Engineer: The target is the archaeal DNA-directed RNA polymerase subunit Rpo6: MSRTLKRYDKYIEAEKKIKIGSIFITRYERSRIIGARALQLAFQASPFIEIPQGVNDPLEIATYELENKMLPITIRRHLPNGTSQDVPVKWLINENY

The starting nanobody is: QVQLVESGGGLAQAGGSLRLSCAASGRTSSDYVMAWFRQPPGKEREFVAAGSWSGSSTYYADSVKGRFTISRDNAKNTVYLQMNSLKPEDTAVYYCAAVRLRLTPSLDDLSYWGQGTQVTVSS

Computed backbone of the complex, before any changes:
């Protein structure tokens, strides 16, 4: 009961805040974020999370940071009429449907 | 701002070689790492190689170590990817990127990307 309600609530909250595009992160957005962050980590940036034991690959660490909503990054989304929204990545749902 | 234009893609045979070029224009600095990514058909974009602005540090994905070499020509403001011993699994659109080493609030200021160049390796 409570876990199902929590999942439903996050979708509702995302729909209230995100005005442009899907409440889900797109494949394009995801790949750009993970790629750039993995590079920062490879050149010795500090992770935003405690790294699970045995995880050393910068790509895995960046993926983990994104999935745990720890990245303080925004994405600018546009409508054809020129309207835009800066969407914090932590608002986006990483699951399809 | 940094503008990036890739070239040098095309068709190659397995075991062959290709050299990609990435011409950079606009503002550049030691705050950026130059990198190559690729997107195979139906897959997410993946890291290939990176080099520091000075060229003193390089990094390669395990799948390309020993086969691919990133280099630069500072006089031309150009970064290269020499791809040797090509395999069919190297088939992808290859993208050049300039990635700011420090975190910024906006993704558009964090990284700059080229349009991509297609590499196809036939068996």
């Amino acid at each position: 009961m409570s876990r199902t309600l929590k999942r439903y609530d996050k979708y509702i909250e995302a729909e209230k805040k995100i005005k442009i595009g899907s409440i889900f992160i797109t494949r394009y957005e995801r790949s750009r974020i993970i790629g750039a962050r993995a590079l920062q980590l490879a050149f010795q940036a500090s992770p935003f999370i405690e790294i699970p034991q045995g995880v050393n690959d910068p790509l895995e660490i960046a993926t983990y940071e994104l999935e745990n909503k720890m990245l303080p990054i925004t994405i600018r989304r546009h409508l054809p009429n020129g309207t835009s929204q800066d969407v914090p990545v932590k608002w986006l749902i990483n699951e399809n449907y | 701002q940094v503008q990036l234009v890739e070239s040098g893609g095309g068709l190659a045979q397995a075991g062959g070689s290709l050299r990609l070029s990435c011409a950079a224009s606009g503002r550049t600095s030691s705050d950026y790492v130059m990198a190559w990514f690729r997107q195979p058909p139906g897959k997410e974009r993946e890291f290939v190689a990176a080099g520091s602005w000075s060229g003193s540090s390089t990094y390669y994905a395990d799948s390309v170590k020993g086969r691919f070499t990133i280099s630069r020509d500072n006089a031309k403001n150009t970064v290269y990817l020499q791809m040797n011993s090509l395999k069919p699994e190297d088939t992808a659109v290859y993208y050049c990127a300039a990635v700011r080493l420090r975190l910024t609030p906006s993704l558009d200021d964090l990284s700059y990307w080229g349009q991509g160049t297609q590499v196809t390796v036939s068996s």

Analyst: All structures and binding effects discussed here are computed, not measured.

Engineer: Numbering each chain sequentially, what does the nanobody mutant Y59M/L107F, in CDR2 and CDR3, do?

Analyst: It is predicted to bind more tightly than the start and becomes the incumbent, the design to build on. The start has no reliable placement, whereas M59 now rests against target A42 and F43. F107 nestles among target R32, I33, A36, I73 and I75, with a backbone hydrogen bond to T74. Both side chains suit these largely nonpolar surfaces, but their contributions cannot be separated.

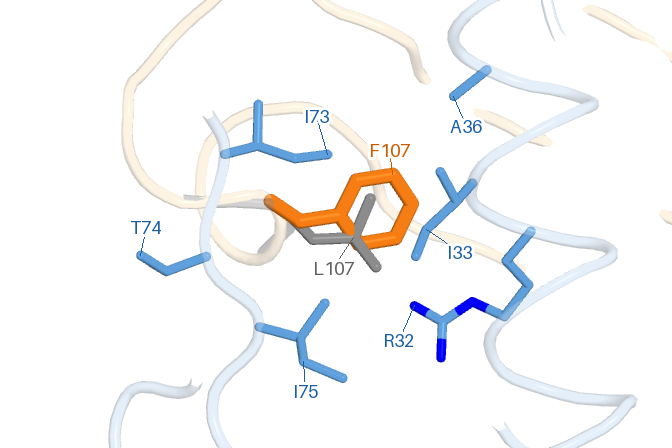
L107F near target R32, I33 and I75, with the old side chain gray, the new one orange and target residues blue. Each close-up shows one of several predicted models, with close polar atoms joined by dashes; only those that persist from model to model count as bonds in the text.

Engineer: What about S106F/L110Y, which puts two more rings in CDR3?

Analyst: Predicted affinity decreases sharply, so the incumbent stays. S106 only grazes target T74, as L110 does target Q40, and the mutant cannot be placed with confidence. Light contact may not mean there is room for a ring.

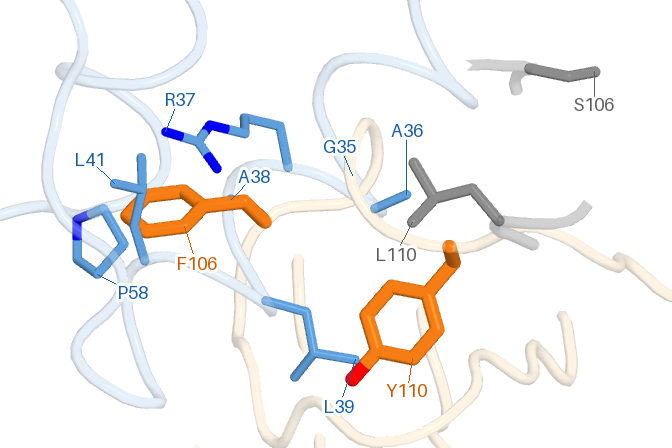
S106F/L110Y laid onto the incumbent's pose, near target A36, R37 and L39.

Engineer: And shortening a CDR3 side chain with L103V?

Analyst: That is predicted to be neutral and is not kept. Leucine lies against target F48, P72 and I73, while valine retains only F48. Binder V99 gains contact with target Q40, which may offset the loss.

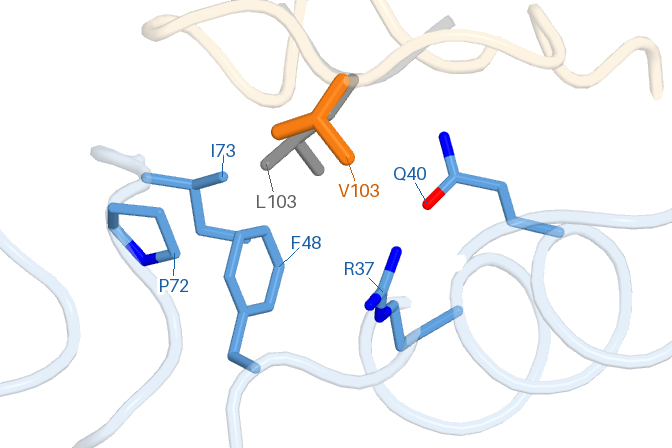
L103V beside target F48, P72 and I73.

Engineer: How does T104Y/F107L, also in CDR3, compare?

Analyst: Predicted affinity is about unchanged, and the incumbent remains. Either residue at 104 merely brushes target I73. L107 keeps target R32, I33 and the T74 backbone bond but gives up A36, I73 and I75. Binder D108 trades a hydrogen bond to the backbone of target R76 for a salt bridge with R32, possibly compensating.

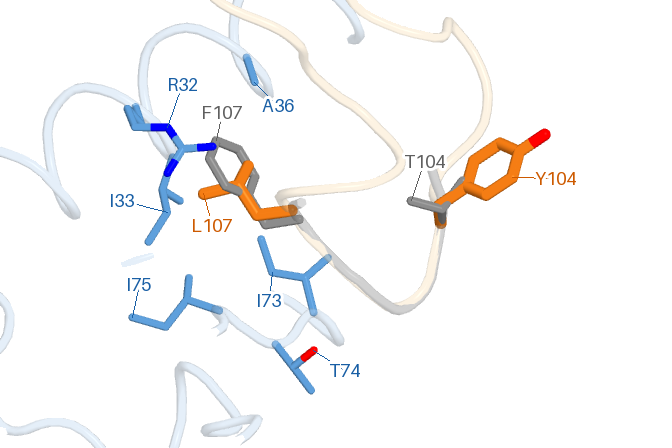
T104Y/F107L with target R32, I33, I73 and T74.

Engineer: What happens with R102I/F107Y in the same loop?

Analyst: It is predicted to destabilize the complex and is dropped. R102 sits lightly against target Q40 and F107 occupies the patch around target I33 and I75, but the mutant has no dependable pose. Burying tyrosine's hydroxyl could be costly, though losing the arginine could also be responsible.

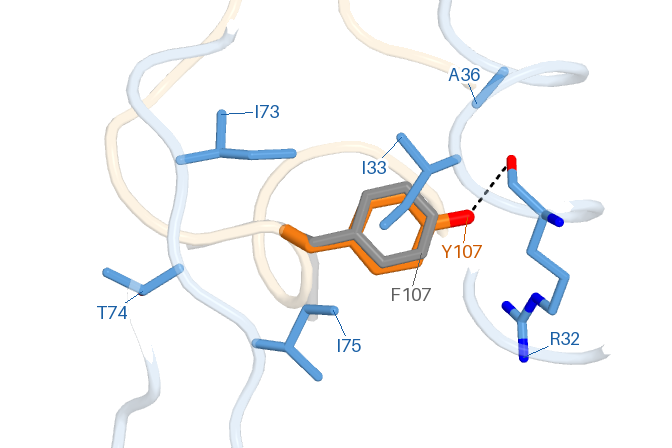
F107Y among target R32, I33, I73 and I75.

Engineer: And the CDR3 neighbours L101V/R102Y?

Analyst: This mutant is less likely to bind, by the model, and is set aside. In the incumbent, L101 leans on target F43 and R102 skims Q40. Afterwards the placement is uncertain, so contacts cannot show which substitution is at fault.

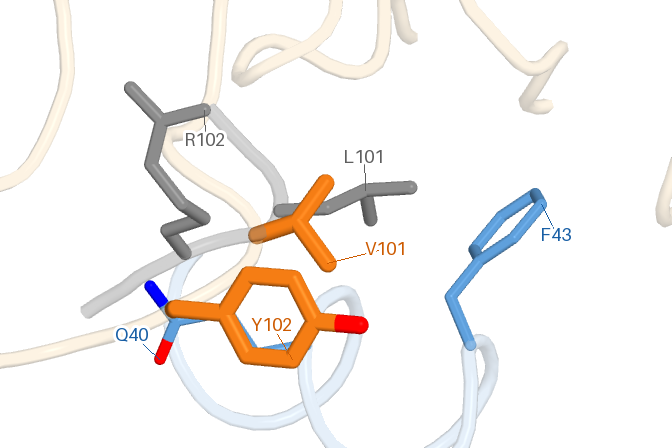
L101V/R102Y near target Q40 and F43.

Engineer: Suppose L101V comes with a CDR1 substitution, as V33H/L101V?

Analyst: Predicted affinity increases greatly, making this the incumbent. H33 lies against target F43 as valine did, while residue 101 leaves F43 and just reaches Q40. Binder A50 gains target L39, binder F37 loses target G35, and F107 exchanges target A36 and I73 for Y28 and E29. Histidine's flat ring may suit F43, but the gain could come from either substitution or the wider adjustment.

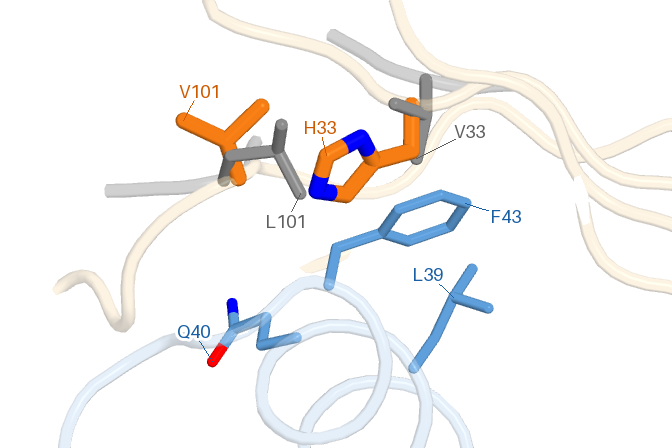
V33H/L101V beside target L39, Q40 and F43.

Engineer: What does G51M/S106L do, in CDR2 and CDR3?

Analyst: It is predicted to be beneficial, and both substitutions carry forward. Where serine only grazes target I73 and T74, L106 settles onto T74, plausibly covering its methyl group. Residue 51 stays marginal to target F43, but neighbouring binder S52 now meets that ring. Either change could be improving the fit.

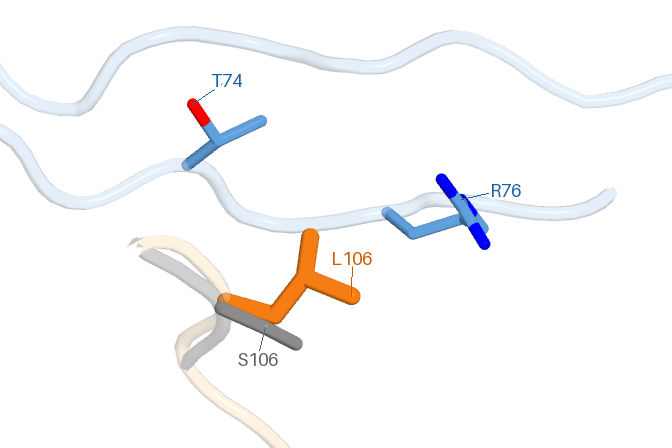
S106L with target T74 and R76.

Engineer: And removing a CDR2 hydroxyl with S57A?

Analyst: The mutant is expected to bind about as tightly, so serine stays. Both residues contact target F43, suggesting that the hydroxyl adds little.

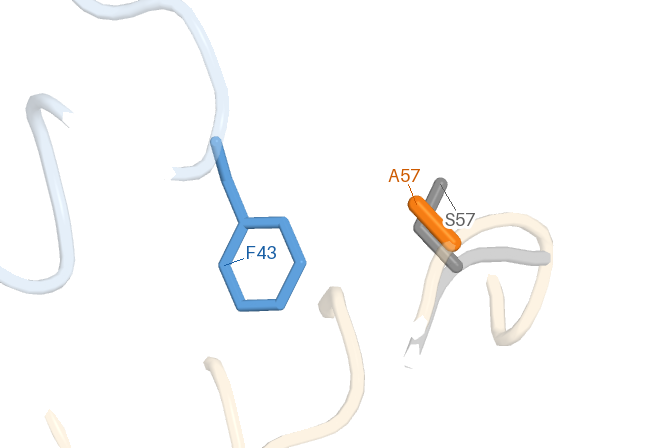
S57A next to target F43.

Engineer: What about combining it with the CDR3 valine, as S57A/L103V?

Analyst: The pair is predicted to be neutral and is not adopted. A57 still meets target F43. This time V103 keeps leucine's partners, target F48, P72 and I73, and adds R37, so a smaller branched hydrophobe appears sufficient.

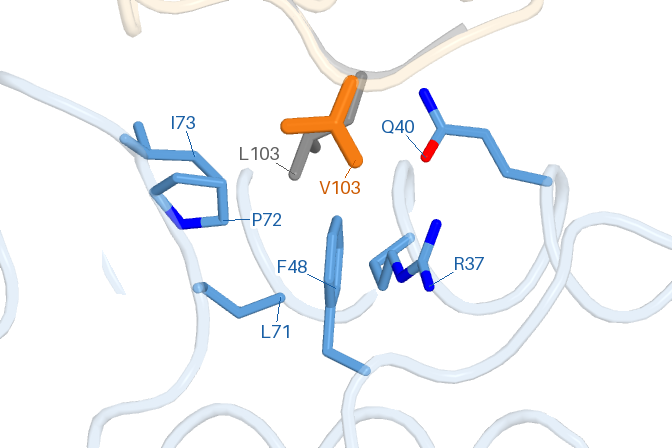
L103V among target R37, F48, P72 and I73.

Engineer: How does L103R/P105L fare in CDR3?

Analyst: It is predicted to bind more weakly and is discarded. R103 holds target F48 but loses P72 and I73, while L105 preserves proline's backbone bond to target T74. Binder R102 loses its backbone hydrogen bond to target Q40, although V99 gains contact there. A positive charge may fit poorly on this nonpolar patch near target R37, but P105L is not excluded.

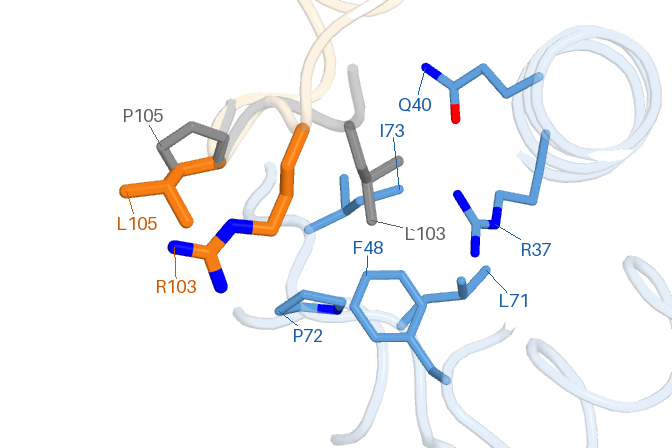
L103R/P105L near target R37, F48, P72 and I73.

Engineer: And proline at 103, in S57A/L103P?

Analyst: That is predicted to be strongly deleterious, so the incumbent stands. A57 stays on target F43, but P103 abandons F48, P72 and I73 and only skims Q40. Despite new contacts elsewhere, R102 loses its bond to target Q40, and F107 loses target Y28 and E29. Since S57A alone is neutral, proline is the likely cause, perhaps through its short reach and constrained backbone.

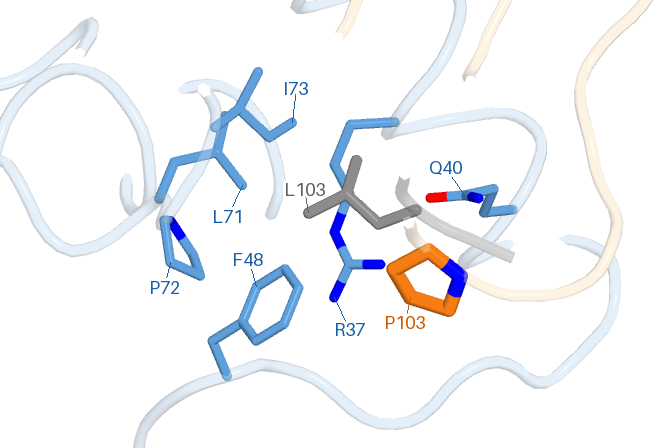
L103P with target Q40, F48, P72 and I73.

Engineer: What about S57G/L103S at those same positions?

Analyst: Modelled affinity decreases steeply, and neither is kept. G57 largely lets go of target F43, and S103 leaves the F48 patch for faint contact with target R37 and Q40. R102 and F107 suffer the same losses as with proline, again despite gains elsewhere. Serine is probably too small and polar, though glycine may contribute.

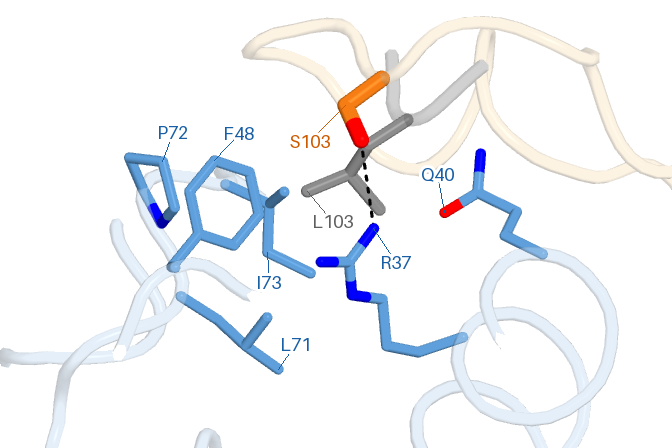
L103S near target R37, Q40 and F48.

Engineer: What comes of R100T/L103V in CDR3?

Analyst: It is predicted to stabilize the complex and becomes the incumbent. T100 retains arginine's backbone hydrogen bond to target Q40, while V103 keeps F48 but releases P72 and I73. Binder T104 and P105 take those up, respectively, and H33 gains target Q40. The earlier neutral results with L103V point toward R100T, though the two may act together.

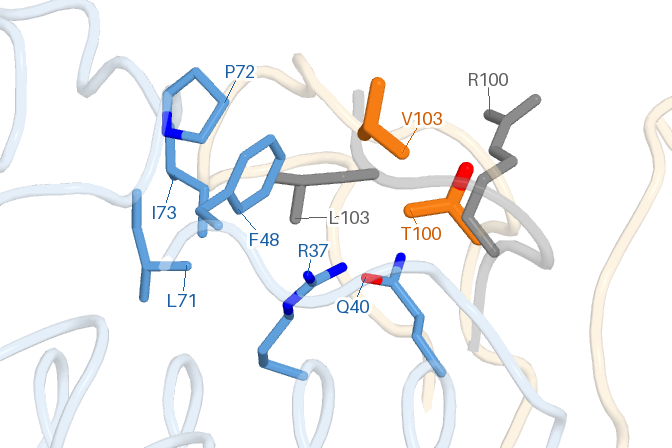
R100T/L103V with target Q40, F48, P72 and I73.

Engineer: And M51G/F107L, restoring two starting residues?

Analyst: The mutant is far less likely to bind, by the model, and is rejected. Residue 51 remains peripheral to target F43. L107 loses target Y28, E29 and I75 while picking up I73, and the pose shifts. Binder D108 gains a salt bridge with target R32, but H33 and R102 lose target Q40, and M59 loses F43. Both glycine's flexibility and leucine's smaller surface could contribute.

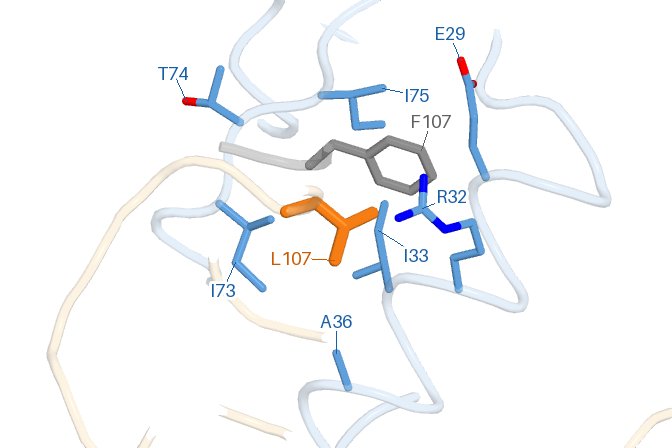
F107L among target E29, R32, I33 and I75.

Engineer: What does P105V alone do in CDR3?

Analyst: Predicted affinity increases, and valine joins the incumbent. Proline makes a backbone hydrogen bond with target T74, whereas valine bonds with both T74 and P72. Binder L110 also gains target I73. Valine has the backbone NH that proline lacks, which probably lets the loop pair more fully along the target strand.

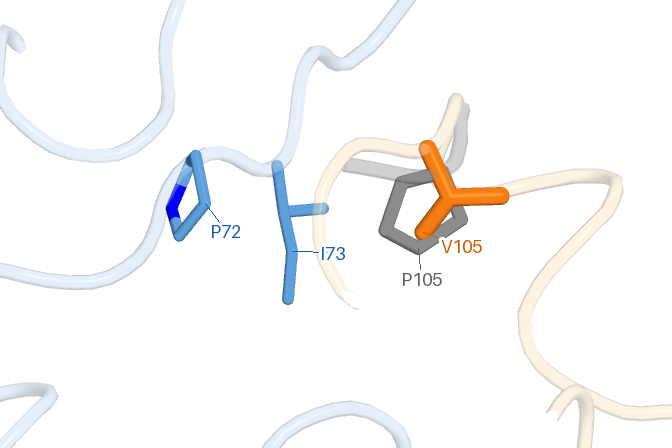
P105V beside target P72 and I73.

Engineer: How about T58V/R102Y, across CDR2 and CDR3?

Analyst: It is predicted to destabilize the complex severely and is not retained. T58 only brushes target F43 and R102 bonds to Q40 through its backbone, but the mutant has no trustworthy placement. Tyrosine could make that same bond, so the contacts leave the result unexplained.

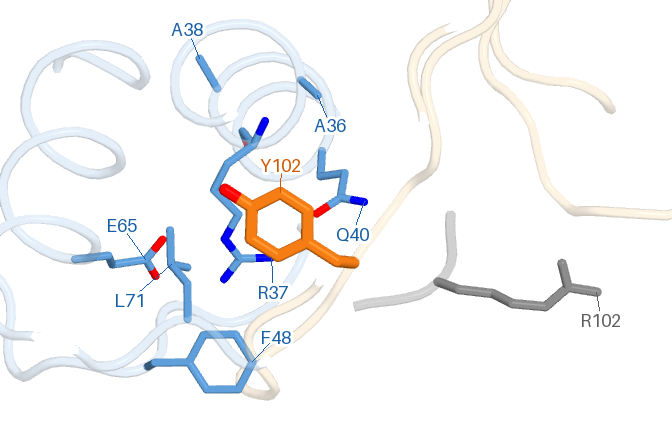
R102Y laid onto the incumbent's pose, near target R37, Q40 and F48.

Engineer: And V105P/F107L, within CDR3?

Analyst: This is predicted to bind much more weakly, leaving the incumbent in place. P105 forfeits the backbone bond to target P72, and L107 loses target Y28 and E29. Binder T104 comes off target P72, and L110 off I33 and I73, although D108 forms its salt bridge with target R32. The drop exceeds the earlier gain from P105V, suggesting that losing the ring also matters.

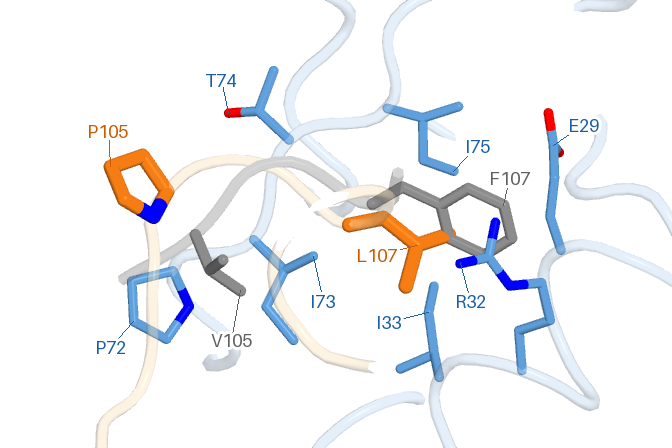
V105P/F107L with target E29, R32, P72 and T74.

Engineer: Which design comes out best overall?

Analyst: The incumbent, V33H/G51M/Y59M/R100T/L101V/L103V/P105V/S106L/L107F, has a confidently modelled interface and is predicted to bind far more tightly than the start. Its sequence is: QVQLVESGGGLAQAGGSLRLSCAASGRTSSDYHMAWFRQPPGKEREFVAAMSWSGSSTMYADSVKGRFTISRDNAKNTVYLQMNSLKPEDTAVYYCAAVTVRVTVLFDDLSYWGQGTQVTVSS

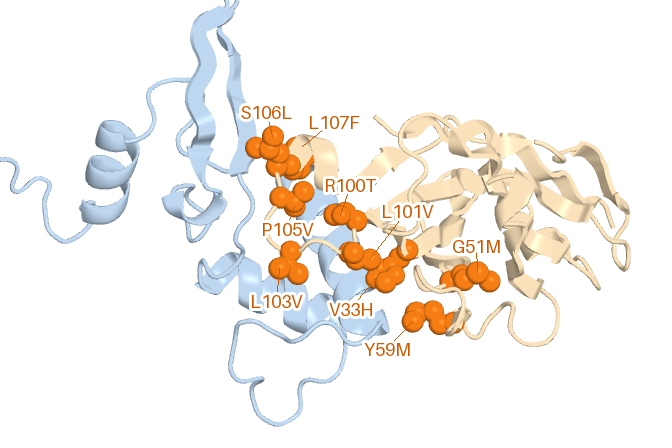
The final complex, with the target pale blue, the binder pale orange and side chains that differ from the start as orange spheres.

Engineer: So what does this target want from a binder?

Analyst: The predictions favor a CDR3 that pairs with the target's backbone at P72 and T74, through binder V105 and F107, with an available NH at 105. They favor phenylalanine at 107, spanning target Y28, E29, R32, I33 and I75, supported by leucines at 106 and 110. Position 103 suits leucine or valine against target F48.

Around the target's helical F43, they favor binder H33 and M59 with small residues at 50, 52 and 57. Binder V99 covers target A36 and L39, and the backbones of T100 and R102 hold target Q40.

They argue against proline at 103 or 105. Less certainly, because these come in paired substitutions, they disfavor serine or arginine at 103, replacing R102, rings at both 106 and 110, and tyrosine or leucine at 107, although leucine is tolerated there in one early mutant.